The target is the DUF7344 domain-containing protein from Halegenticoccus, or possibly one domain of it, and the binder is a nanobody, numbered here sequentially along the chain.

Target sequence: MAAENSELSGRDEVNDVSELLSNPRRQYVVEALDASDGDSVELAALVDDVRELEAADSGGVTDDRTAVALELHHVHLPKLADIGVATYDADRKRVTPDRTRVADLLRAAKEAYRLLSSDA

Starting nanobody, our first current lead: EVQLQASGGGFVQPGGSLRLSCAASGSTSSIQFIGWFRQAPGKEREFVSAIRGSSSSSSYYADSVKGRFTISRDNSKNTVYLQMNSLRAEDTATYYCAPLYWNDDLDFYDYWGQGTQVTVSS

Modelled complex:
Amino acid sequence: MAAENSELSGRDEVNDVSELLSNPRRQYVVEALDASDGDSVELAALVDDVRELEAADSGGVTDDRTAVALELHHVHLPKLADIGVATYDADRKRVTPDRTRVADLLRAAKEAYRLLSSDA
Amino acid sequence: EVQLQASGGGFVQPGGSLRLSCAASGSTSSIQFIGWFRQAPGKEREFVSAIRGSSSSSSYYADSVKGRFTISRDNSKNTVYLQMNSLRAEDTATYYCAPLYWNDDLDFYDYWGQGTQVTVSS
Repeated sequence: MAAENSELSGRDEVNDVSELLSNPRRQYVVEALDASDGDSVELAALVDDVRELEAADSGGVTDDRTAVALELHHVHLPKLADIGVATYDADRKRVTPDRTRVADLLRAAKEAYRLLSSDA
Repeated sequence: EVQLQASGGGFVQPGGSLRLSCAASGSTSSIQFIGWFRQAPGKEREFVSAIRGSSSSSSYYADSVKGRFTISRDNSKNTVYLQMNSLRAEDTATYYCAPLYWNDDLDFYDYWGQGTQVTVSS
């Protein structure tokens, strides 16, 4: 197995990380999916998980459930599906993560963030 | 009971701008969000932007329009605006505005009035 990737070019991974880092809430969605159990996650449960993560980082401040649900349903979950990290059944409001892709993307994003934060 | 009417569409060259209006007749105090959606021929309707219906400036955007489109609200005119800048051919669609509701049953209400056509072409 090549150190660079197994089937995808490094350019595709950079684009995926860029898409993830472009919105903090999308990062929390990926974190919540990585921590979730089972084959799939209900949108409502994911909304609550994301709100909890956001509140922990912002001293208890986060949007209400409706605002978070709207953005996840219309923006973040469709984008994550576009980049192959999960599938989103918008009618059933269920997310099926690709757990290997989720873990890989989250690791890459955290490394990118660490490098940017250490660049003085 | 509120009725929403979209207007302001037209023909524009790539790189151009348009401002769409979503005028409400009646009180919007019970609407959680007012959203813009668009649908190109042969494609599914997609989310564009949303703003809270009765308070605050909280606003949300699809990734494809973020940085180019701005949603805003004028309470004195009971109207929501979508300012569309740096328009591209892929923005060509019929644009609709609609109230957005969400509850624990995760149902978004689908009420679509008449849309307004936006055509971006050289």

Everything I'll show you, the structures and the calls on binding alike, was computed from predicted models, and none of it was measured.

## Round 1: F33Y and L106D

We began with two substitutions made together. In CDR1 of the binder, F33 packed against T66, A67 and L70 of the target. In CDR3, L106 lay against the target's K93. The F33Y, L106D variant's affinity was predicted to sink below that of the current lead, so the lead stayed as it was. Neither new side chain settled into a placement the model could trust. Both changes added polarity where an apolar side chain had been, which may be the trouble, but the pair can't be split.

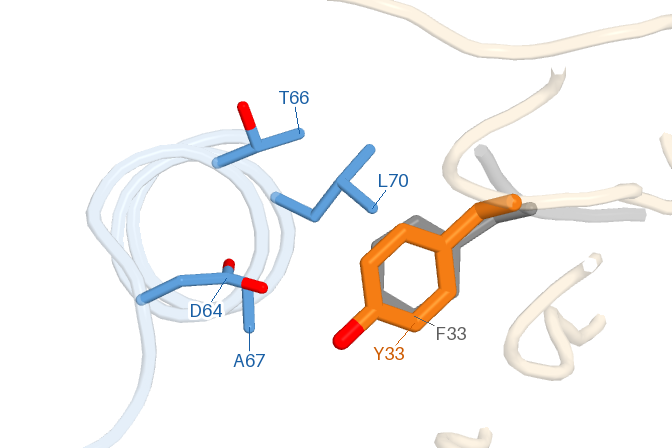
Close-up of F33Y, with the old side chain in gray, the new one in orange, and the target's D64, T66, A67 and L70 in blue. In every panel, a dashed line is a polar contact in that particular model; a bond that most other predictions lack is treated as absent in the text.

## Round 2: D104I and F108W

Both of these sat in CDR3. D104 made a salt bridge with the target's R65, and F108 packed on its H73. With D104I and F108W, the binder was expected to hold the target about as well as before, and the current lead was kept. I104 only grazed K93, and W108 found no lasting contact. On paper that looks like a loss, so the contacts don't explain the level result.

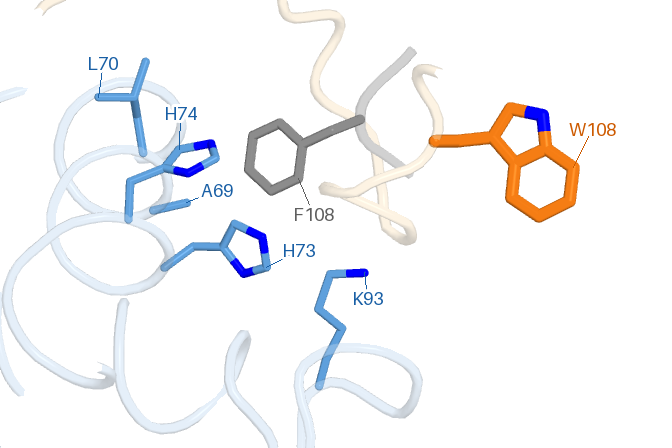
Close-up of F108W, with the target's A69, L70, H73, H74 and K93.

## Round 3: S55G and L100I

S55, in CDR2, had no steady contact with the target. L100, in CDR3, packed on L70. Consider S55G with L100I, a pair predicted to improve binding; it became the current lead. G55 still touched nothing steadily, and I100 still packed on L70. Isoleucine is as greasy as leucine but branched differently, so a slightly better fit is possible. The contact list itself shows no clear reason.

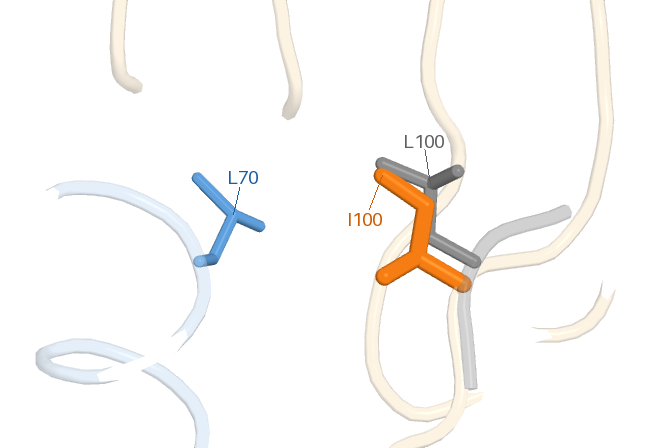
Close-up of L100I, with the target's L70.

## Round 4: Q32T

This was a lone substitution in CDR1. Q32 hydrogen-bonded to the target's T66 and packed against it. Relative to the current lead, Q32T was predicted to bind worse, and it was dropped. T32 still packed on T66, but the hydrogen bond was gone. Threonine's shorter side chain probably couldn't replace what glutamine had been doing there.

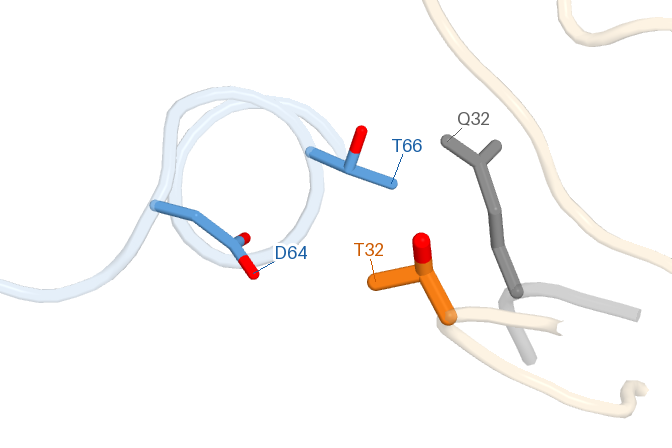
Close-up of Q32T, with the target's D64 and T66.

## Round 5: D110I

D110, late in CDR3, made no steady contact with the target. The D110I variant's affinity was predicted to rise above that of the current lead, so it took over. I110 itself only brushed H74. The larger changes were nearby in CDR3: W102 now packed on L70 and H73 as well, and the backbone of D104 hydrogen-bonded to R65. Swapping a charged side chain for an apolar one may have let the loop sit better, though that is an inference from indirect effects.

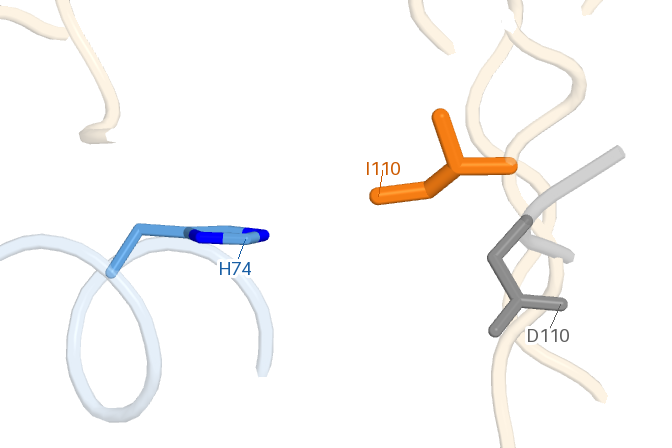
Close-up of D110I, with the target's H74.

## Round 6: F33M and W102L

F33 was still packed on T66, A67 and L70. W102, in CDR3, now covered L43, T66, A69, L70 and H73. With F33M and W102L together, the binder was expected to hold the target far less avidly, and the current lead stood. Neither new side chain had a trustworthy placement. Both substitutions traded an aromatic ring for a flexible or smaller apolar chain, so lost ring surface is a fair suspicion, with the blame undivided.

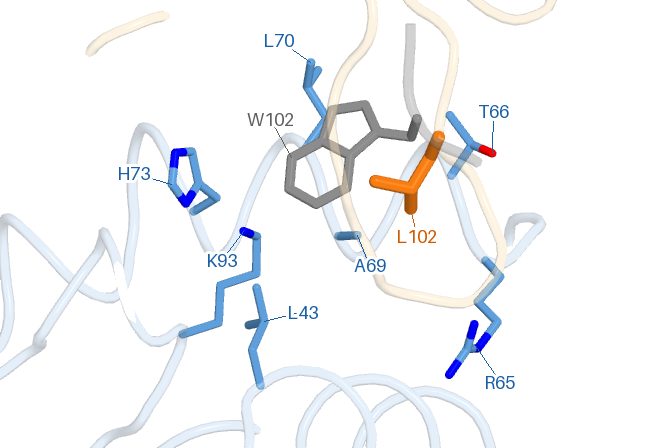
Close-up of W102L, with the target's L43, R65, T66, A69, L70, H73 and K93.

## Round 7: F33T and R52L

Here F33 changed along with R52, the CDR2 arginine that formed a salt bridge with the target's D64. Consider F33T with R52L, a pair predicted to worsen binding greatly; the current lead was unchanged. The model gave no reliable position for T33 or L52. Leucine carries no charge to pair with D64, and threonine is much smaller than phenylalanine, so either loss could have contributed.

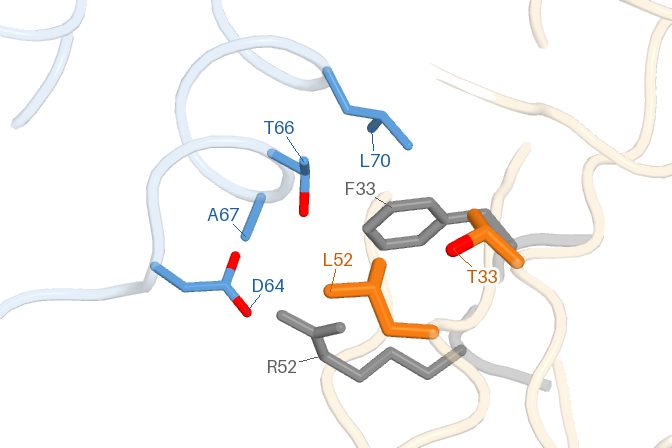
Close-up of R52L and F33T, with the target's D64, T66, A67 and L70.

## Round 8: F33R and L106I

F33 kept its place on T66, A67 and L70. L106 had shifted since the start and now packed on A44, V47, R65 and A69. Relative to the current lead, F33R with L106I was predicted to bind far worse, and it was set aside. Again, neither new side chain was placed with confidence. A positive charge is a poor match for a largely apolar patch, which makes F33R the easier one to suspect, but nothing here isolates it.

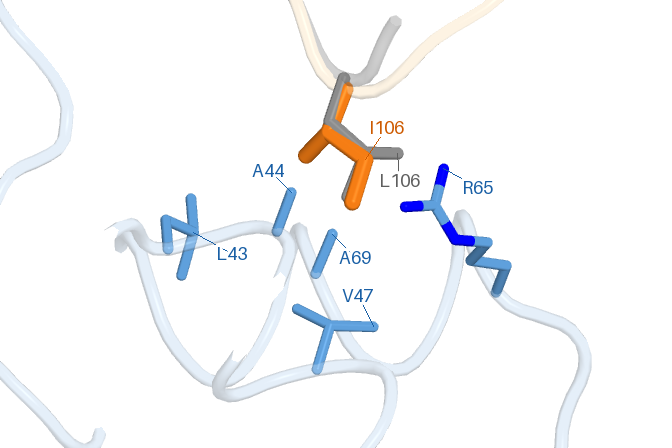
Close-up of L106I, with the target's L43, A44, V47, R65 and A69.

## Round 9: Q32D and W102Y

By this point Q32 only skimmed T66, while W102 still spread over L43, T66, A69, L70 and H73. The Q32D, W102Y variant's affinity was predicted to rise above that of the current lead, and it became the new one. D32 made no steady contact. Y102 kept a smaller footprint, on T66 and L70. Meanwhile R52 gained a hydrogen bond to T66, and L106 packed on T66 too. Perhaps the smaller ring made room for those neighbors, but the two substitutions came as a pair.

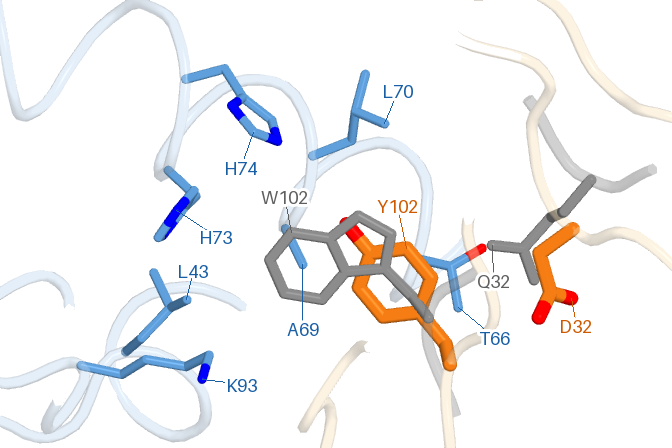
Close-up of W102Y and Q32D, with the target's L43, T66, A69, L70, H73, H74 and K93.

## Round 10: D107Q and F108Y

These two are adjacent in CDR3. D107 came just within reach of the target's K93, and F108 packed on H73 and K93. With D107Q and F108Y, the binder was expected to hold the target less avidly, so the lead held. Y108 kept the packing and even added a hydrogen bond to H73, while Q107 still only grazed K93. The added bond evidently didn't compensate; losing a negative charge near a lysine may have mattered.

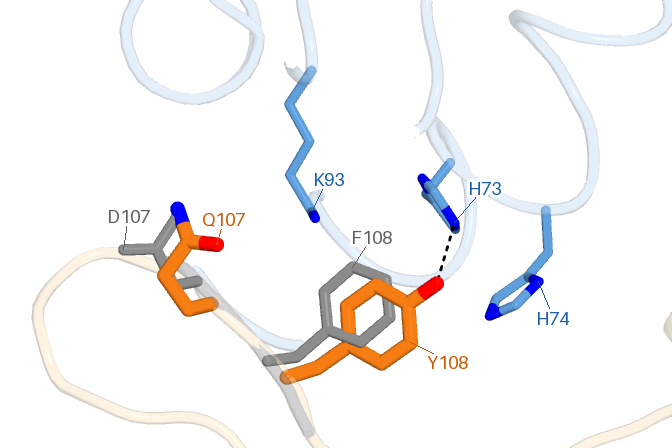
Close-up of F108Y and D107Q, with the target's H73, H74 and K93.

## Round 11: Y102N

This one was tested alone. Y102 packed on T66 and L70. Consider Y102N, which was predicted to worsen binding; the current lead remained. N102 packed on T66 and hydrogen-bonded to it, but no longer reached L70. Nearby, F47 and A50 let go of L70, and R52 lost its bond to T66, although I100 and F108 picked up new packing. Asparagine has no ring to lay against L70, and that is the likeliest reason.

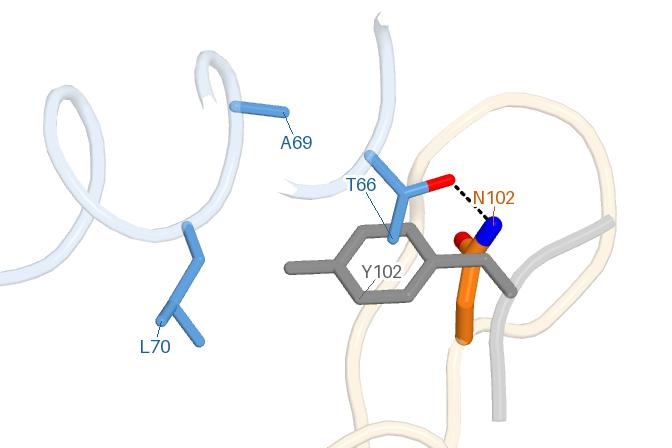
Close-up of Y102N, with the target's T66, A69 and L70.

## Round 12: L106M and D107W

L106 now packed on A44, V47, R65, T66 and A69, and D107 still just touched K93. Relative to the current lead, L106M with D107W was predicted to bind far worse, and the lead was kept. M106 held on to A44, V47 and A69 but lost R65 and T66. W107 packed on D91. F47, A50 and Y102 all came off L70, while I100 and F108 moved onto it. A bulky tryptophan may have pushed the loop into a poorer arrangement, though M106 could share the blame.

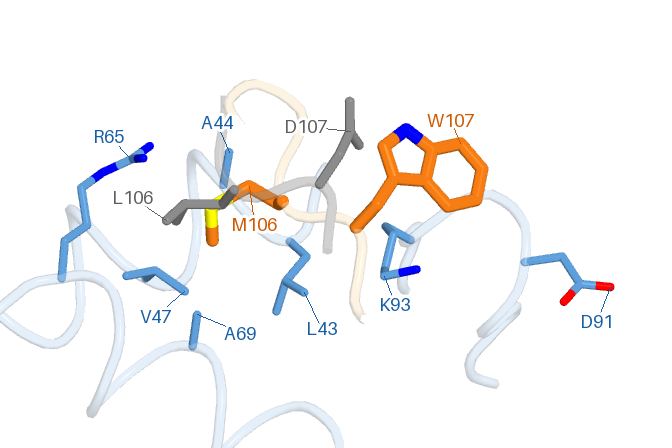
Close-up of L106M and D107W, with the target's L43, A44, V47, R65, A69, D91 and K93.

## Round 13: F33H and R52N

F33 packed on T66, A67 and L70, and R52 held both its salt bridge to D64 and its hydrogen bond to T66. The F33H, R52N variant's affinity was predicted to sink below that of the current lead, which stayed in place. H33 kept T66 and L70 but lost A67. N52 had no steady contact, and Y102 came off L70. Neutral asparagine cannot form a salt bridge with D64, a plausible part of the cost.

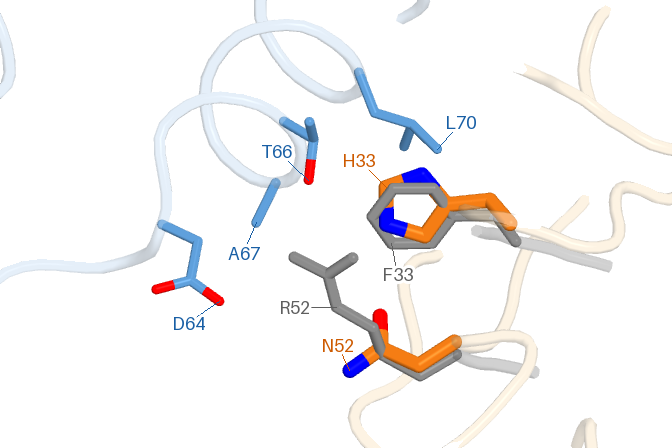
Close-up of F33H and R52N, with the target's D64, T66, A67 and L70.

## Round 14: D107F

D107 was changed by itself this time, from its light touch on K93. With D107F, the binder was expected to hold the target less avidly, and the lead did not change. F107 actually packed on K93, while F47 lost L70. More contact did not mean a better prediction here. Phenylalanine gives up the negative charge near that lysine, which may be why.

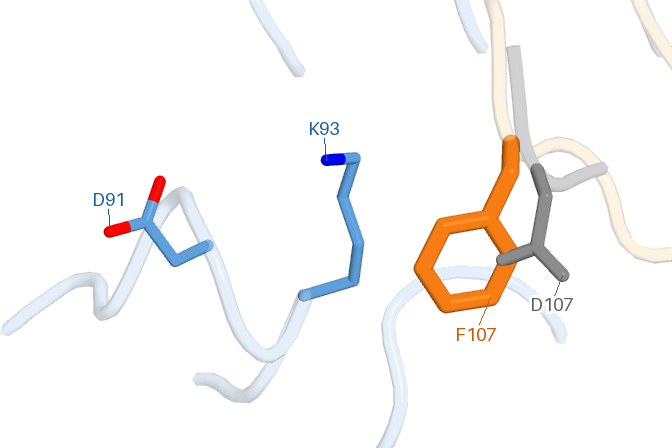
Close-up of D107F, with the target's D91 and K93.

## Round 15: L106D and F108W

L106 was packed on A44, V47, R65, T66 and A69, and F108 on H73 and K93. Consider L106D with F108W, a pair predicted to worsen binding greatly; the current lead survived. D106 formed a salt bridge with R65 but otherwise packed only on A44. W108 spread over L43, A69, H73 and K93. Y102 lost L70, and D104's backbone lost its bond to R65. The new salt bridge probably didn't repay the apolar packing given up at 106.

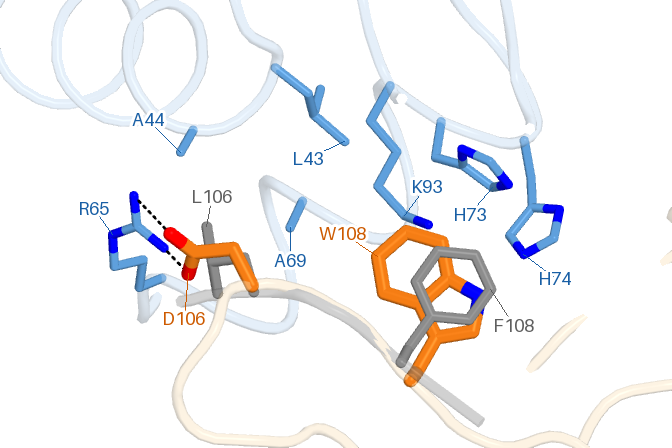
Close-up of L106D and F108W, with the target's L43, A44, R65, A69, H73, H74 and K93.

## Round 16: Y101G and L106D

Y101 had no steady contact, and L106 was in its usual apolar spot. Relative to the current lead, Y101G with L106D was predicted to bind far worse, so the lead stood. G101 touched nothing. D106 again paired with R65 and kept A44, losing V47, T66 and A69. D32 gained packing and a hydrogen bond on T66, yet R52 lost its own bond there. Exchanging greasy contact for charge is again the likeliest problem, with Y101G a possible contributor.

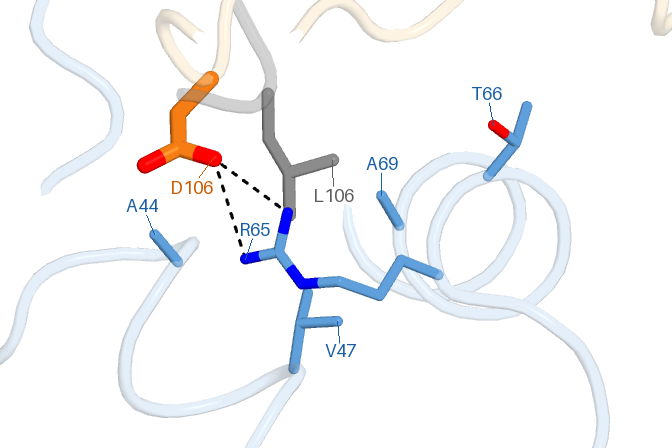
Close-up of L106D, with the target's A44, V47, R65, T66 and A69.

## Where we ended up

The best design overall was the one from round 9, carrying S55G, L100I, D110I, Q32D and W102Y. It was predicted to bind far better than the starting nanobody.

Final nanobody: EVQLQASGGGFVQPGGSLRLSCAASGSTSSIDFIGWFRQAPGKEREFVSAIRGSGSSSSYYADSVKGRFTISRDNSKNTVYLQMNSLRAEDTATYYCAPIYYNDDLDFYIYWGQGTQVTVSS

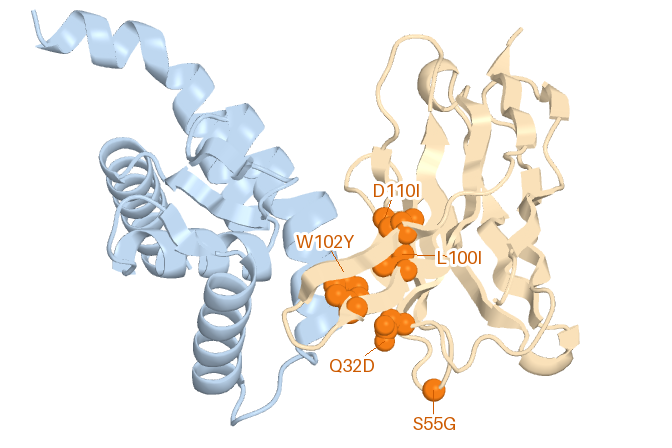
The whole final complex, target in pale blue and binder in pale orange, with the side chains that differ from the start shown as orange spheres.

## What this target wants

The predictions favor a greasy center with charges placed around it. On the target, T66, A67 and L70 form the patch that the binder's F33 covers. Keep phenylalanine there: tyrosine, methionine, threonine, arginine and histidine all came out worse, though always alongside another substitution.

At 102, the predictions favor an aromatic ring of moderate size. Tyrosine was in the winning pair, and asparagine, tested alone, lost. At 106, keep leucine against A44, V47 and A69. Aspartate fared badly each time, even when it paired with R65, and isoleucine and methionine came in losing pairs.

At 52, arginine suits the target's D64, and neither neutral replacement did well in its pair. At 107, keep aspartate near K93; phenylalanine alone was worse, and glutamine and tryptophan were in losing pairs. Phenylalanine at 108 remains the safe choice, since tyrosine and tryptophan never came with a predicted gain. At 110, isoleucine was favored over aspartate on its own.

Avoid, then, putting charge into the apolar patch, shrinking the rings that cover it, or judging a substitution by its new contacts alone.